The target is a Knr4/Smi1-like domain-containing protein from Crossiella.

Target sequence: MTTWNADHIRATLTAAAAKDPAGDYTLHPVLSEAAVAGFEAQHGITLPEDYRTFLLQVGNGGAGPDYGVHPLGETEPSPGGTLEIAEIGCDHYHHLVLTGPSRGRIWLDPNSGAGSAANFHDWYLTWLAAL

Starting minibinder sequence: MSRKERRKLKRLHKRFFKAGRELASELPPEERKEARKENGKSEQYFLDFASSSTSTFADAVKLLIKLFVEFIIYILTKYGKLLLAQ

Predicted complex (target, then binder):
């Protein structure tokens, strides 16, 4: 079970906002368990645990790497078993792998030979630590 | 271009192209992929211009506005065609 230090994350984002008032460091409110389970049931999937607990404990997207983390439901799972979770820019995106041997990894795109991160947790915290 | 101007331009650039992607998301699923691709092409064109030694802050801002207006027209044309195809 992934447990997030939500107070630390929020404090770090608040400090970043003070240093860069023009930036967007807001998180959307967390989702309920029912909302997350509803999305999973609707699409016949189970979200990787670290991403799932982020939505429940930290926020439903917002402040994050590059153009920020999408709210759950802004995109739908692909037939290939990935979920677009964030925009990099120039029509490139971060994809969370939902199924298969690479489940839980973050890829640059479906054709990438290398993932952008081992999992959502490390991906997000690496960004946060660089603020 | 000054360091302060480059930071301001970076903020403006992100806002414009994020808005473009959000607009593309309002299209029907079959149109979203192409619209996101067009927004991404405009972003790449802008980045190439802004990295040029001949670009100025004023010229870069003018280009941002031009590209955004052109993308809004593109979206409105797509949305209008979809409404007429009903």
């Amino acid at each position: 079970m992934t447990t997030w230090n939500a107070d630390h994350i929020r404090a770090t984002l608040t400090a970043a906002a003070a240093k860069d008032p023009a930036g967007d460091y807001t998180l959307h409110p967390v989702l309920s368990e029912a909302a997350v389970a509803g999305f999973e049931a609707q699409h016949g999937i189970t979200l990787p645990e670290d991403y799932r607990t982020f939505l429940l404990q930290v926020g439903n997207g917002g402040a994050g790497p590059d153009y920020g983390v999408h709210p759950l439901g802004e995109t739908e799972p692909s037939p290939g078993g990935t979920l677009e979770i964030a925009e990099i820019g120039c029509d490139h995106y971060h994809h969370l792998v939902l199924t298969g041997p690479s489940r839980g990894r973050i890829w640059l795109d479906p054709n990438s030979g290398a993932g952008s991160a081992a999992n959502f947790h490390d991906w997000y915290l690496t960004w946060l630590a660089a603020l | 271009m000054s360091r302060k101007e480059r930071r301001k331009l970076k903020r403006l650039h992100k806002r414009f192209f994020k808005a473009g992607r959000e607009l593309a998301s309002e299209l029907p699923p079959e149109e979203r992929k192409e619209a996101r691709k067009e927004n991404g092409k405009s972003e790449q064109y802008f980045l190439d211009f802004a990295s040029s030694s001949t670009s100025t802050f004023a010229d870069a801002v003018k280009l941002l506005i031009k590209l955004f207006v052109e993308f809004i027209i593109y979206i409105l044309t797509k949305y209008g065609k979809l409404l007429l195809a009903q």

Every structure and outcome here is a computed prediction, and none has been measured.

## Design 1: F17Y+G40E

The binder's F17 grazes target Y67, and its G40 just reaches target C90 and D91. What happens when both grow? Predicted affinity is far lower than for the starting design, which remains the reference, the best so far. The binder can no longer be placed with confidence. Glutamate may be crowded, or repelled by target D91, but either substitution could be responsible.

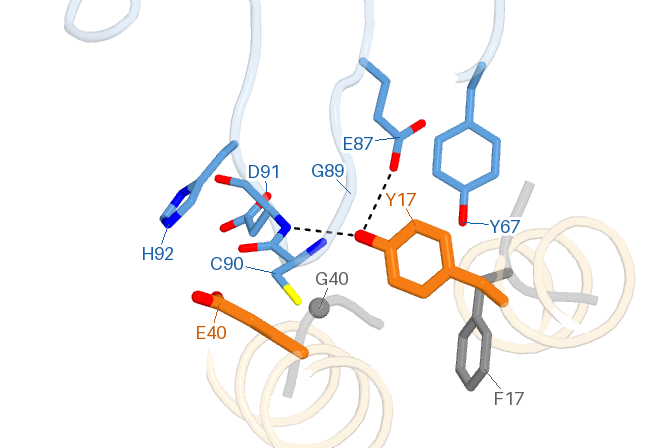
F17Y+G40E, with old side chains gray, new ones orange, and target residues, including Y67, C90 and D91, blue. Throughout, dashed lines are the polar contacts of just the one model drawn; the description keeps to bonds found in a majority of the models.

## Design 2: R21K+K37R+E43Q

Binder R21 forms salt bridges with target E74 and E87, binder K37 brushes target D91, and binder E43 hydrogen-bonds to the target's Y67 and C90 backbone. Can similar side chains stand in for all three? This design comes out far behind in the prediction, with no reliable binding position. Even conservative substitutions alter reach and hydrogen bonding, which may matter here.

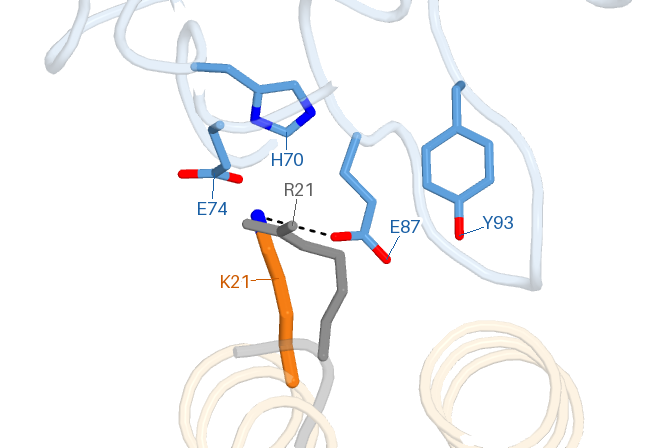
R21K among target H70, E74, E87 and Y93.

## Design 3: G40R

How does arginine fare in place of binder G40, which lightly contacts target C90 and D91? The substitution is predicted to weaken binding greatly, leaving the complex uncertain. A positive charge might have suited the nearby aspartate, so the likely problem is space. Glycine has no side chain, and crowding would also fit the earlier result with glutamate.

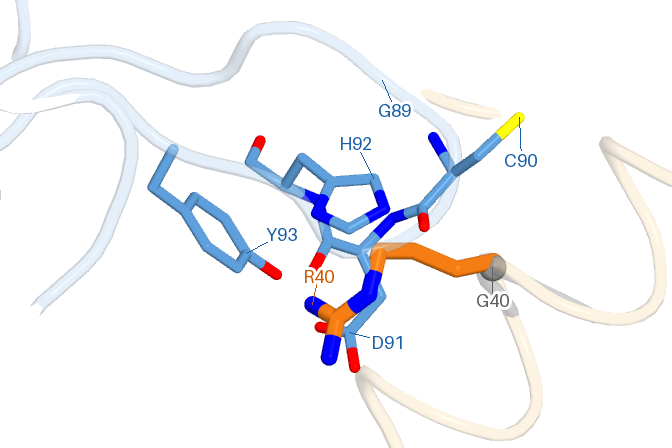
G40R overlaid on the reference pose, near target C90, D91 and Y93.

## Design 4: K37H

Binder K37 makes only glancing contact with target D91. What does histidine do in its place? Predicted affinity is about the same, and the reference keeps its lysine. The histidine gains a hydrogen bond to target D91, but such a bond competes with water and may bring little net benefit.

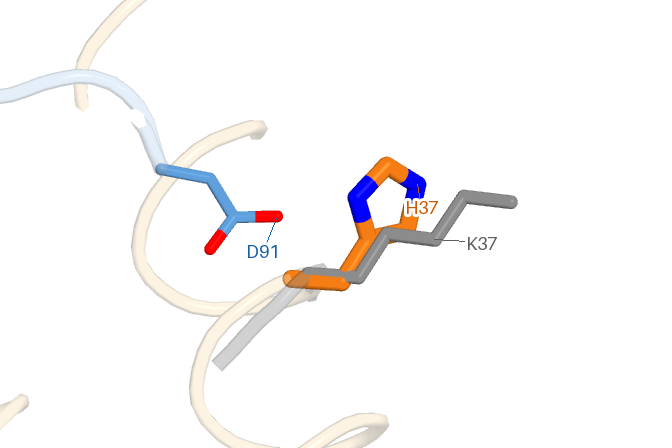
K37H beside target D91.

## Design 5: K18E+R36H

Binder K18 rests against target Y67, while binder R36 forms a salt bridge with target E84 and a hydrogen bond with target Y93. What follows from replacing both? The design is expected to be a much weaker binder, and its placement is unresolved. Losing two positive charges and adding a negative one probably suits this acidic surface poorly.

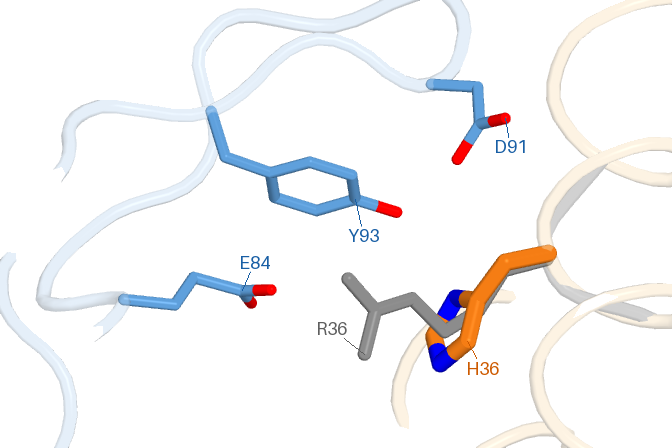
R36H superimposed on the reference pose, with target E84, D91 and Y93.

## Design 6: K37I+E43A+Q44L

On the binder's second helix, K37 skims target D91, E43 hydrogen-bonds to target Y67 and C90, and Q44 leans on that same cysteine. What if all three become nonpolar? The result is far inferior by the score, and no dependable complex emerges. Alanine cannot make the glutamate's hydrogen bonds, a plausible cause, although the other substitutions may contribute.

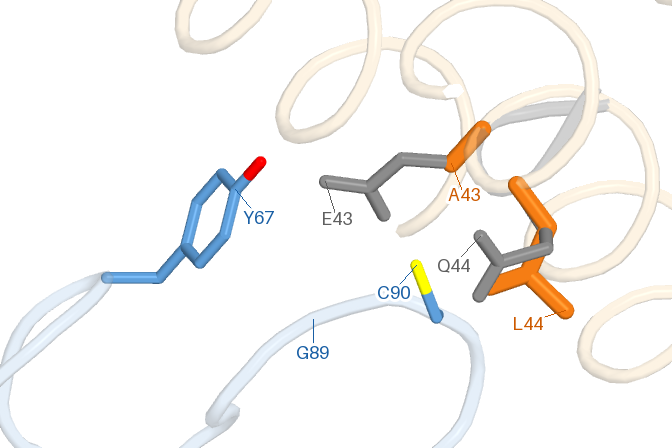
E43A+Q44L laid onto the reference pose, by target Y67, G89 and C90.

## Design 7: R36A

Binder R36 pairs with target E84 and both touches and hydrogen-bonds to target Y93. What is the effect of trimming it to alanine? Predicted affinity is much lower, and the binder has no clear position. Because this substitution stands alone, it shows that the prediction depends on R36, probably for its combination of length, charge and hydrogen-bond donors.

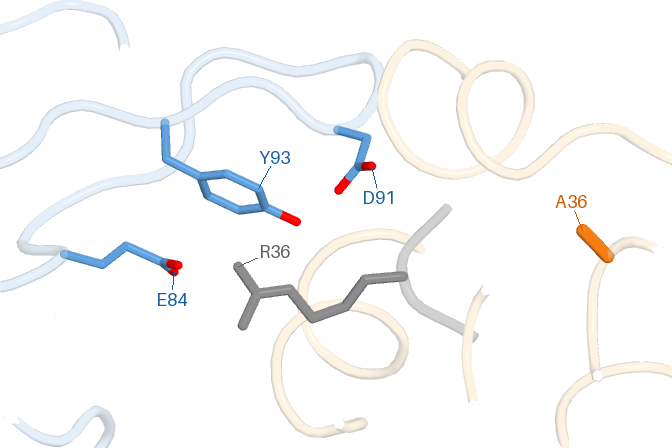
R36A overlaid on the reference pose, facing target E84, D91 and Y93.

## Design 8: F17Y+K18M

Binder F17 and K18 both meet target Y67, the former only faintly. How do tyrosine and methionine serve around that ring? Together they are predicted to weaken binding sharply, and no trustworthy arrangement is found. The added hydroxyl may fit badly, or the lysine's charge may be missed. F17Y also appeared in design 1, but neither case isolates it.

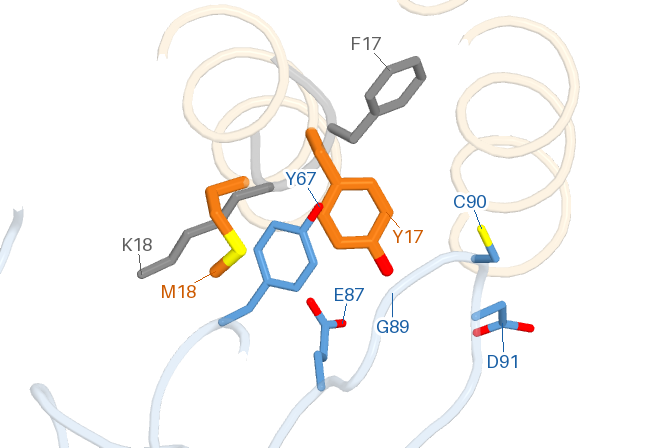
F17Y+K18M near target Y67, E87 and C90.

## Design 9: R21K+R36L

The binder's R21 pairs with target E74 and E87, and its R36 with target E84. Can lysine and leucine take over from these arginines? The design falls far behind in the prediction, with its docking in doubt. Losing R36 could be explanation enough, given the alanine result, so little can be concluded about the lysine.

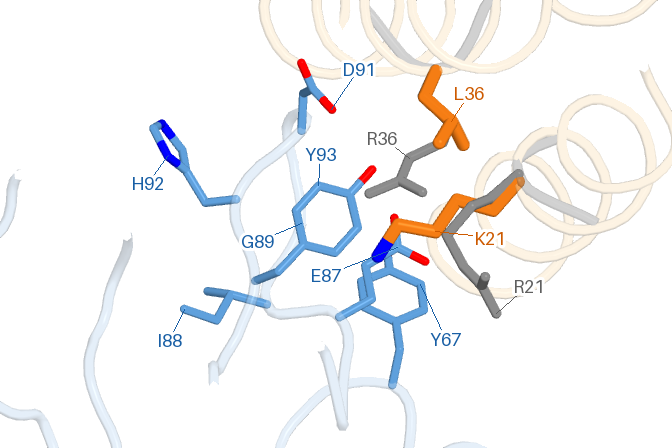
R21K+R36L superimposed on the reference pose, with target Y67, E87 and Y93.

## Design 10: R36M+K37M+E43A

Binder R36 engages target E84 and Y93, binder K37 grazes target D91, and binder E43 hydrogen-bonds to target Y67 and C90. What comes of making all three uncharged? A far weaker binder is expected, and the interface cannot be modelled reliably. Methionine retains much of arginine's length but forms no salt bridge, and the glutamate's lost hydrogen bonds may add to the cost.

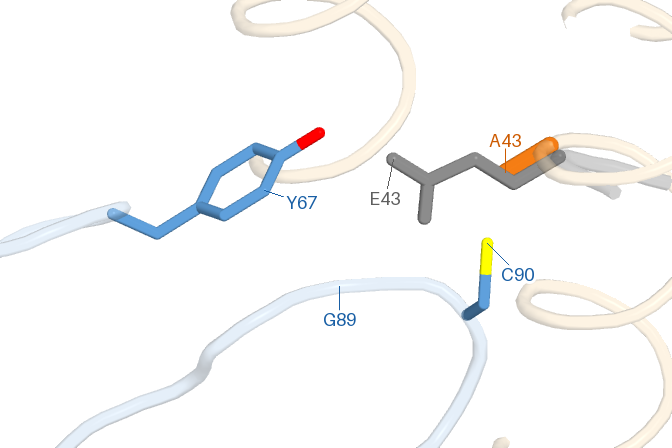
E43A laid onto the reference pose, next to target Y67, G89 and C90.

## Design 11: P29L

Binder P29, in the second helix, has no consistent contact with the target. Does leucine make a difference there? Predicted affinity is higher, and this design becomes the reference. The leucine makes no lasting contact either, so the contacts do not explain the gain. Releasing proline's backbone constraint might let the helix sit differently.

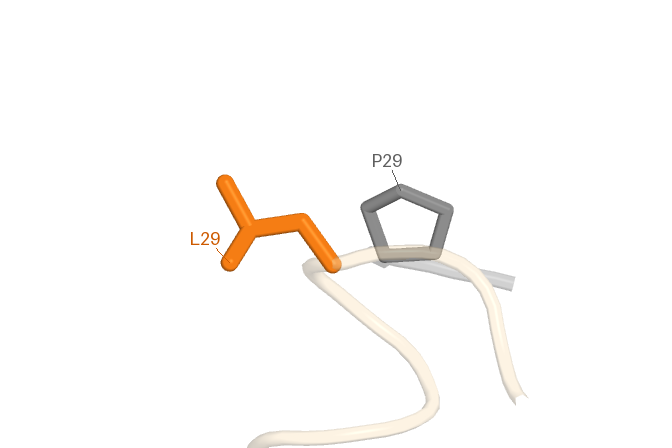
P29L, with no target residue close enough to be drawn.

## Design 12: R11K+Y45K

Binder R11 lies against target A22, while binder Y45 has no regular partner on the target. What happens with lysine at both positions? The pair is predicted to strengthen binding and joins P29L in the reference.

Binder K11 now forms a salt bridge with target D20, while binder K45 stays unengaged. Elsewhere in the binder, F17 settles against target Y67, K18 pairs with target D24, and S25 hydrogen-bonds to target E74, which loses its salt bridge to binder R21. A better seating of the first helix may explain the gain, though neither substitution can be credited alone.

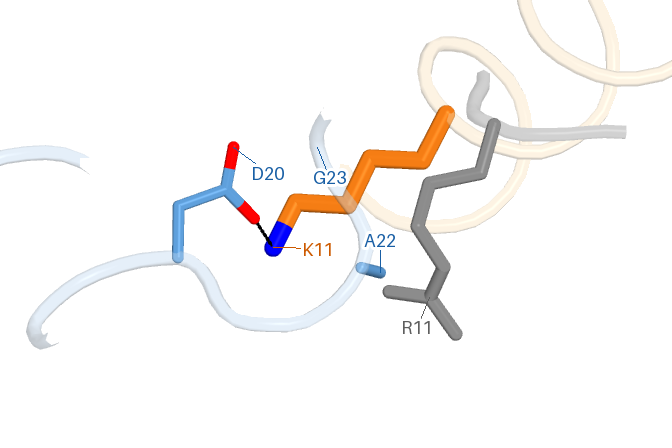
R11K beside target D20, A22 and G23.

## Design 13: K14A+L29F

Binder K14 hydrogen-bonds to the backbone of target D66 and lies along target Y67, and binder L29 now touches target E76. How does shrinking the first and enlarging the second turn out? It is far inferior by the score, so the reference stands.

The alanine still meets target Y67 but loses the hydrogen bond, and the phenylalanine holds no contact. Binder F17, S25 and R32 also lose interactions, although binder K11 reaches target A22 and binder R21 pairs with target E74 again. The binder seems to have shifted, through either substitution or both.

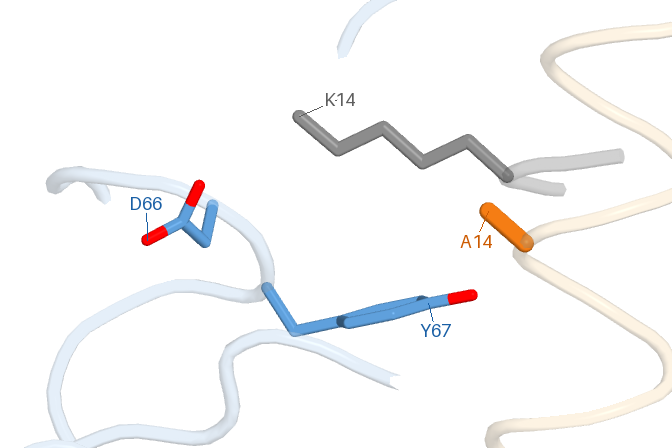
K14A with target D66 and Y67.

## Design 14: R7K+R21I+S55A

Binder R21 presses against target Y67 and E87 and forms a salt bridge with the latter, whereas binder R7 and S55 have no persistent target contacts. What does replacing all three do? The design comes out ahead in the prediction, and the reference takes on all three substitutions.

The isoleucine keeps both packing contacts without the salt bridge, and the other two positions remain unengaged. A compact, branched side chain may fit well between the target's tyrosine ring and glutamate stem, though R21I is not tested alone.

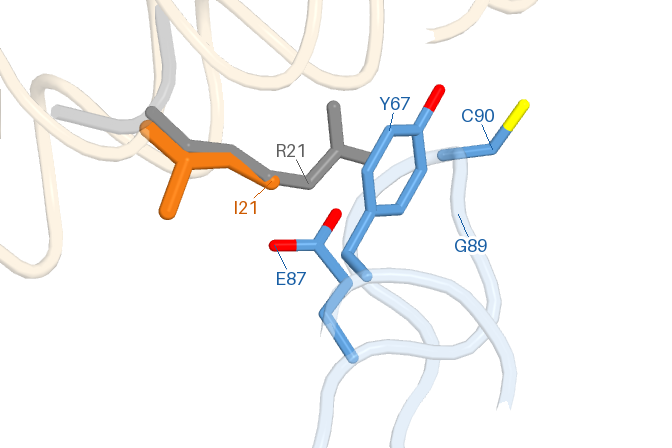
R21I among target Y67, E87, G89 and C90.

## Design 15: R36I+G40I

In the current reference, binder R36 hydrogen-bonds to target H70 and pairs with target E74, while binder G40 still brushes target C90 and D91. How does isoleucine suit these positions? Predicted affinity is far lower, with no convincing bound arrangement. Lost polar contacts and crowding probably both contribute, in line with the single substitutions R36A and G40R.

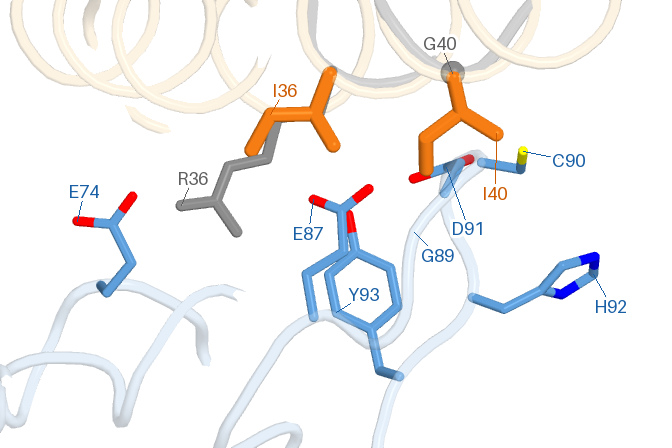
R36I+G40I overlaid on the reference pose, near target E74, C90, D91 and Y93.

## Design 16: I21A+Q44H

Binder I21 nestles against target Y67 and E87, and binder Q44 against target C90. What do alanine and histidine bring? They are predicted to weaken binding greatly and are not kept. Histidine preserves the cysteine contact, but alanine loses target Y67 and scarcely reaches target E87. Lost packing is the likelier cause, although the histidine cannot be cleared.

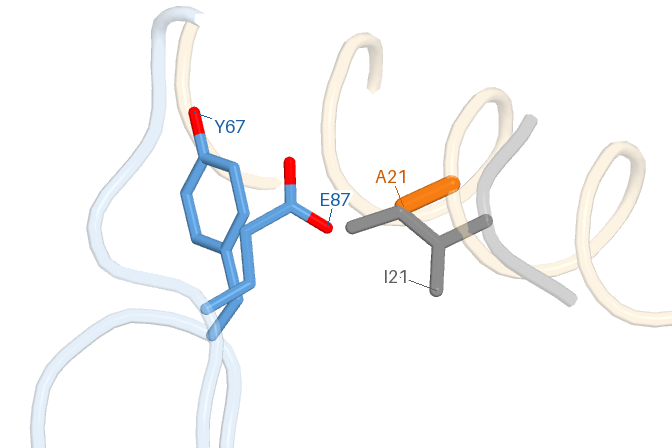
I21A facing target Y67 and E87.

## Design 17: L29H+R36Q+K37R

Binder L29 touches target E76, binder R36 holds target H70 and E74, and binder K37 skims target D91. What if the leucine turns polar and the arginine effectively moves one position along? This is expected to be a much weaker binder, and its position is uncertain. Neighboring helix residues point about 100 degrees apart, so the new arginine probably cannot replace the old one. Losing the leucine may also matter.

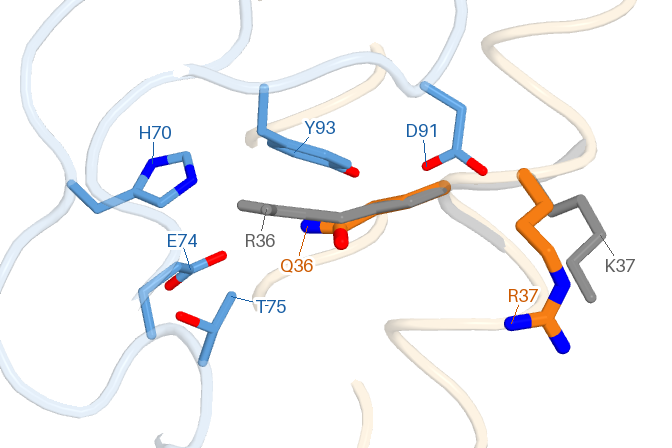
R36Q+K37R superimposed on the reference pose, with target H70, E74 and D91.

## Design 18: R32Y

Binder R32 lies against target E74, pairing with its charge and hydrogen-bonding to its backbone. How does tyrosine, also large and able to donate a hydrogen bond, compare? It comes out far behind in the prediction, with no well-defined complex, and the reference is unchanged. A rigid, neutral ring probably cannot grip both side chain and backbone as arginine does.

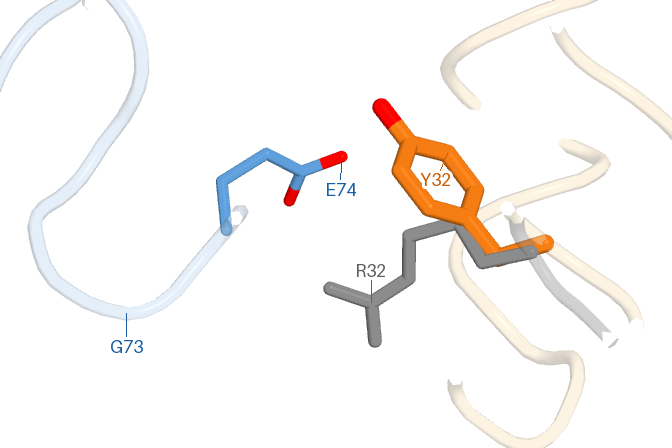
R32Y laid onto the reference pose, beside target G73 and E74.

## The final design

Design 14 is the best overall, carrying R7K+R11K+R21I+P29L+Y45K+S55A. Its predicted affinity is far higher than the starting design's, and its interface is modelled with confidence.

Final sequence: MSRKERKKLKKLHKRFFKAGIELASELPLEERKEARKENGKSEQKFLDFASSSTATFADAVKLLIKLFVEFIIYILTKYGKLLLAQ

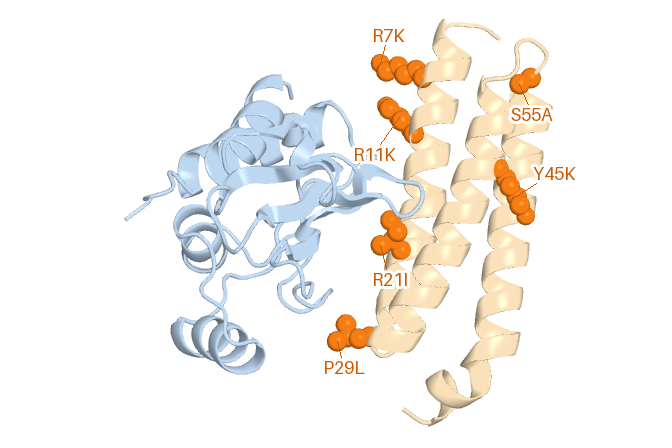
The final complex, with the target pale blue, the binder pale orange, and side chains that differ from the start as orange spheres.

The predictions favor a binder that meets the target's acidic loops with positive charges and surrounds target Y67. On the binder's first helix, that means lysines at 11, 14 and 18, reaching the target's D20, D66 backbone and D24 respectively. Binder F17 and I21 supply nonpolar bulk against target Y67, and binder S25 offers a hydrogen bond to target E74.

On the binder's second helix, they favor arginines at 32 and 36 around target E74 and glycine at 40, each supported by a single substitution, as is leucine over proline at 29. Binder E43 hydrogen-bonds to the target's Y67 and C90 backbone, with binder Q44 alongside, though neither is tested alone. Binder position 37 accepts lysine or histidine.

The predictions disfavor replacing either of those arginines or adding bulk at binder position 40. Less certainly, they also disfavor cutting binder positions 14, 21 or 43 down to alanine.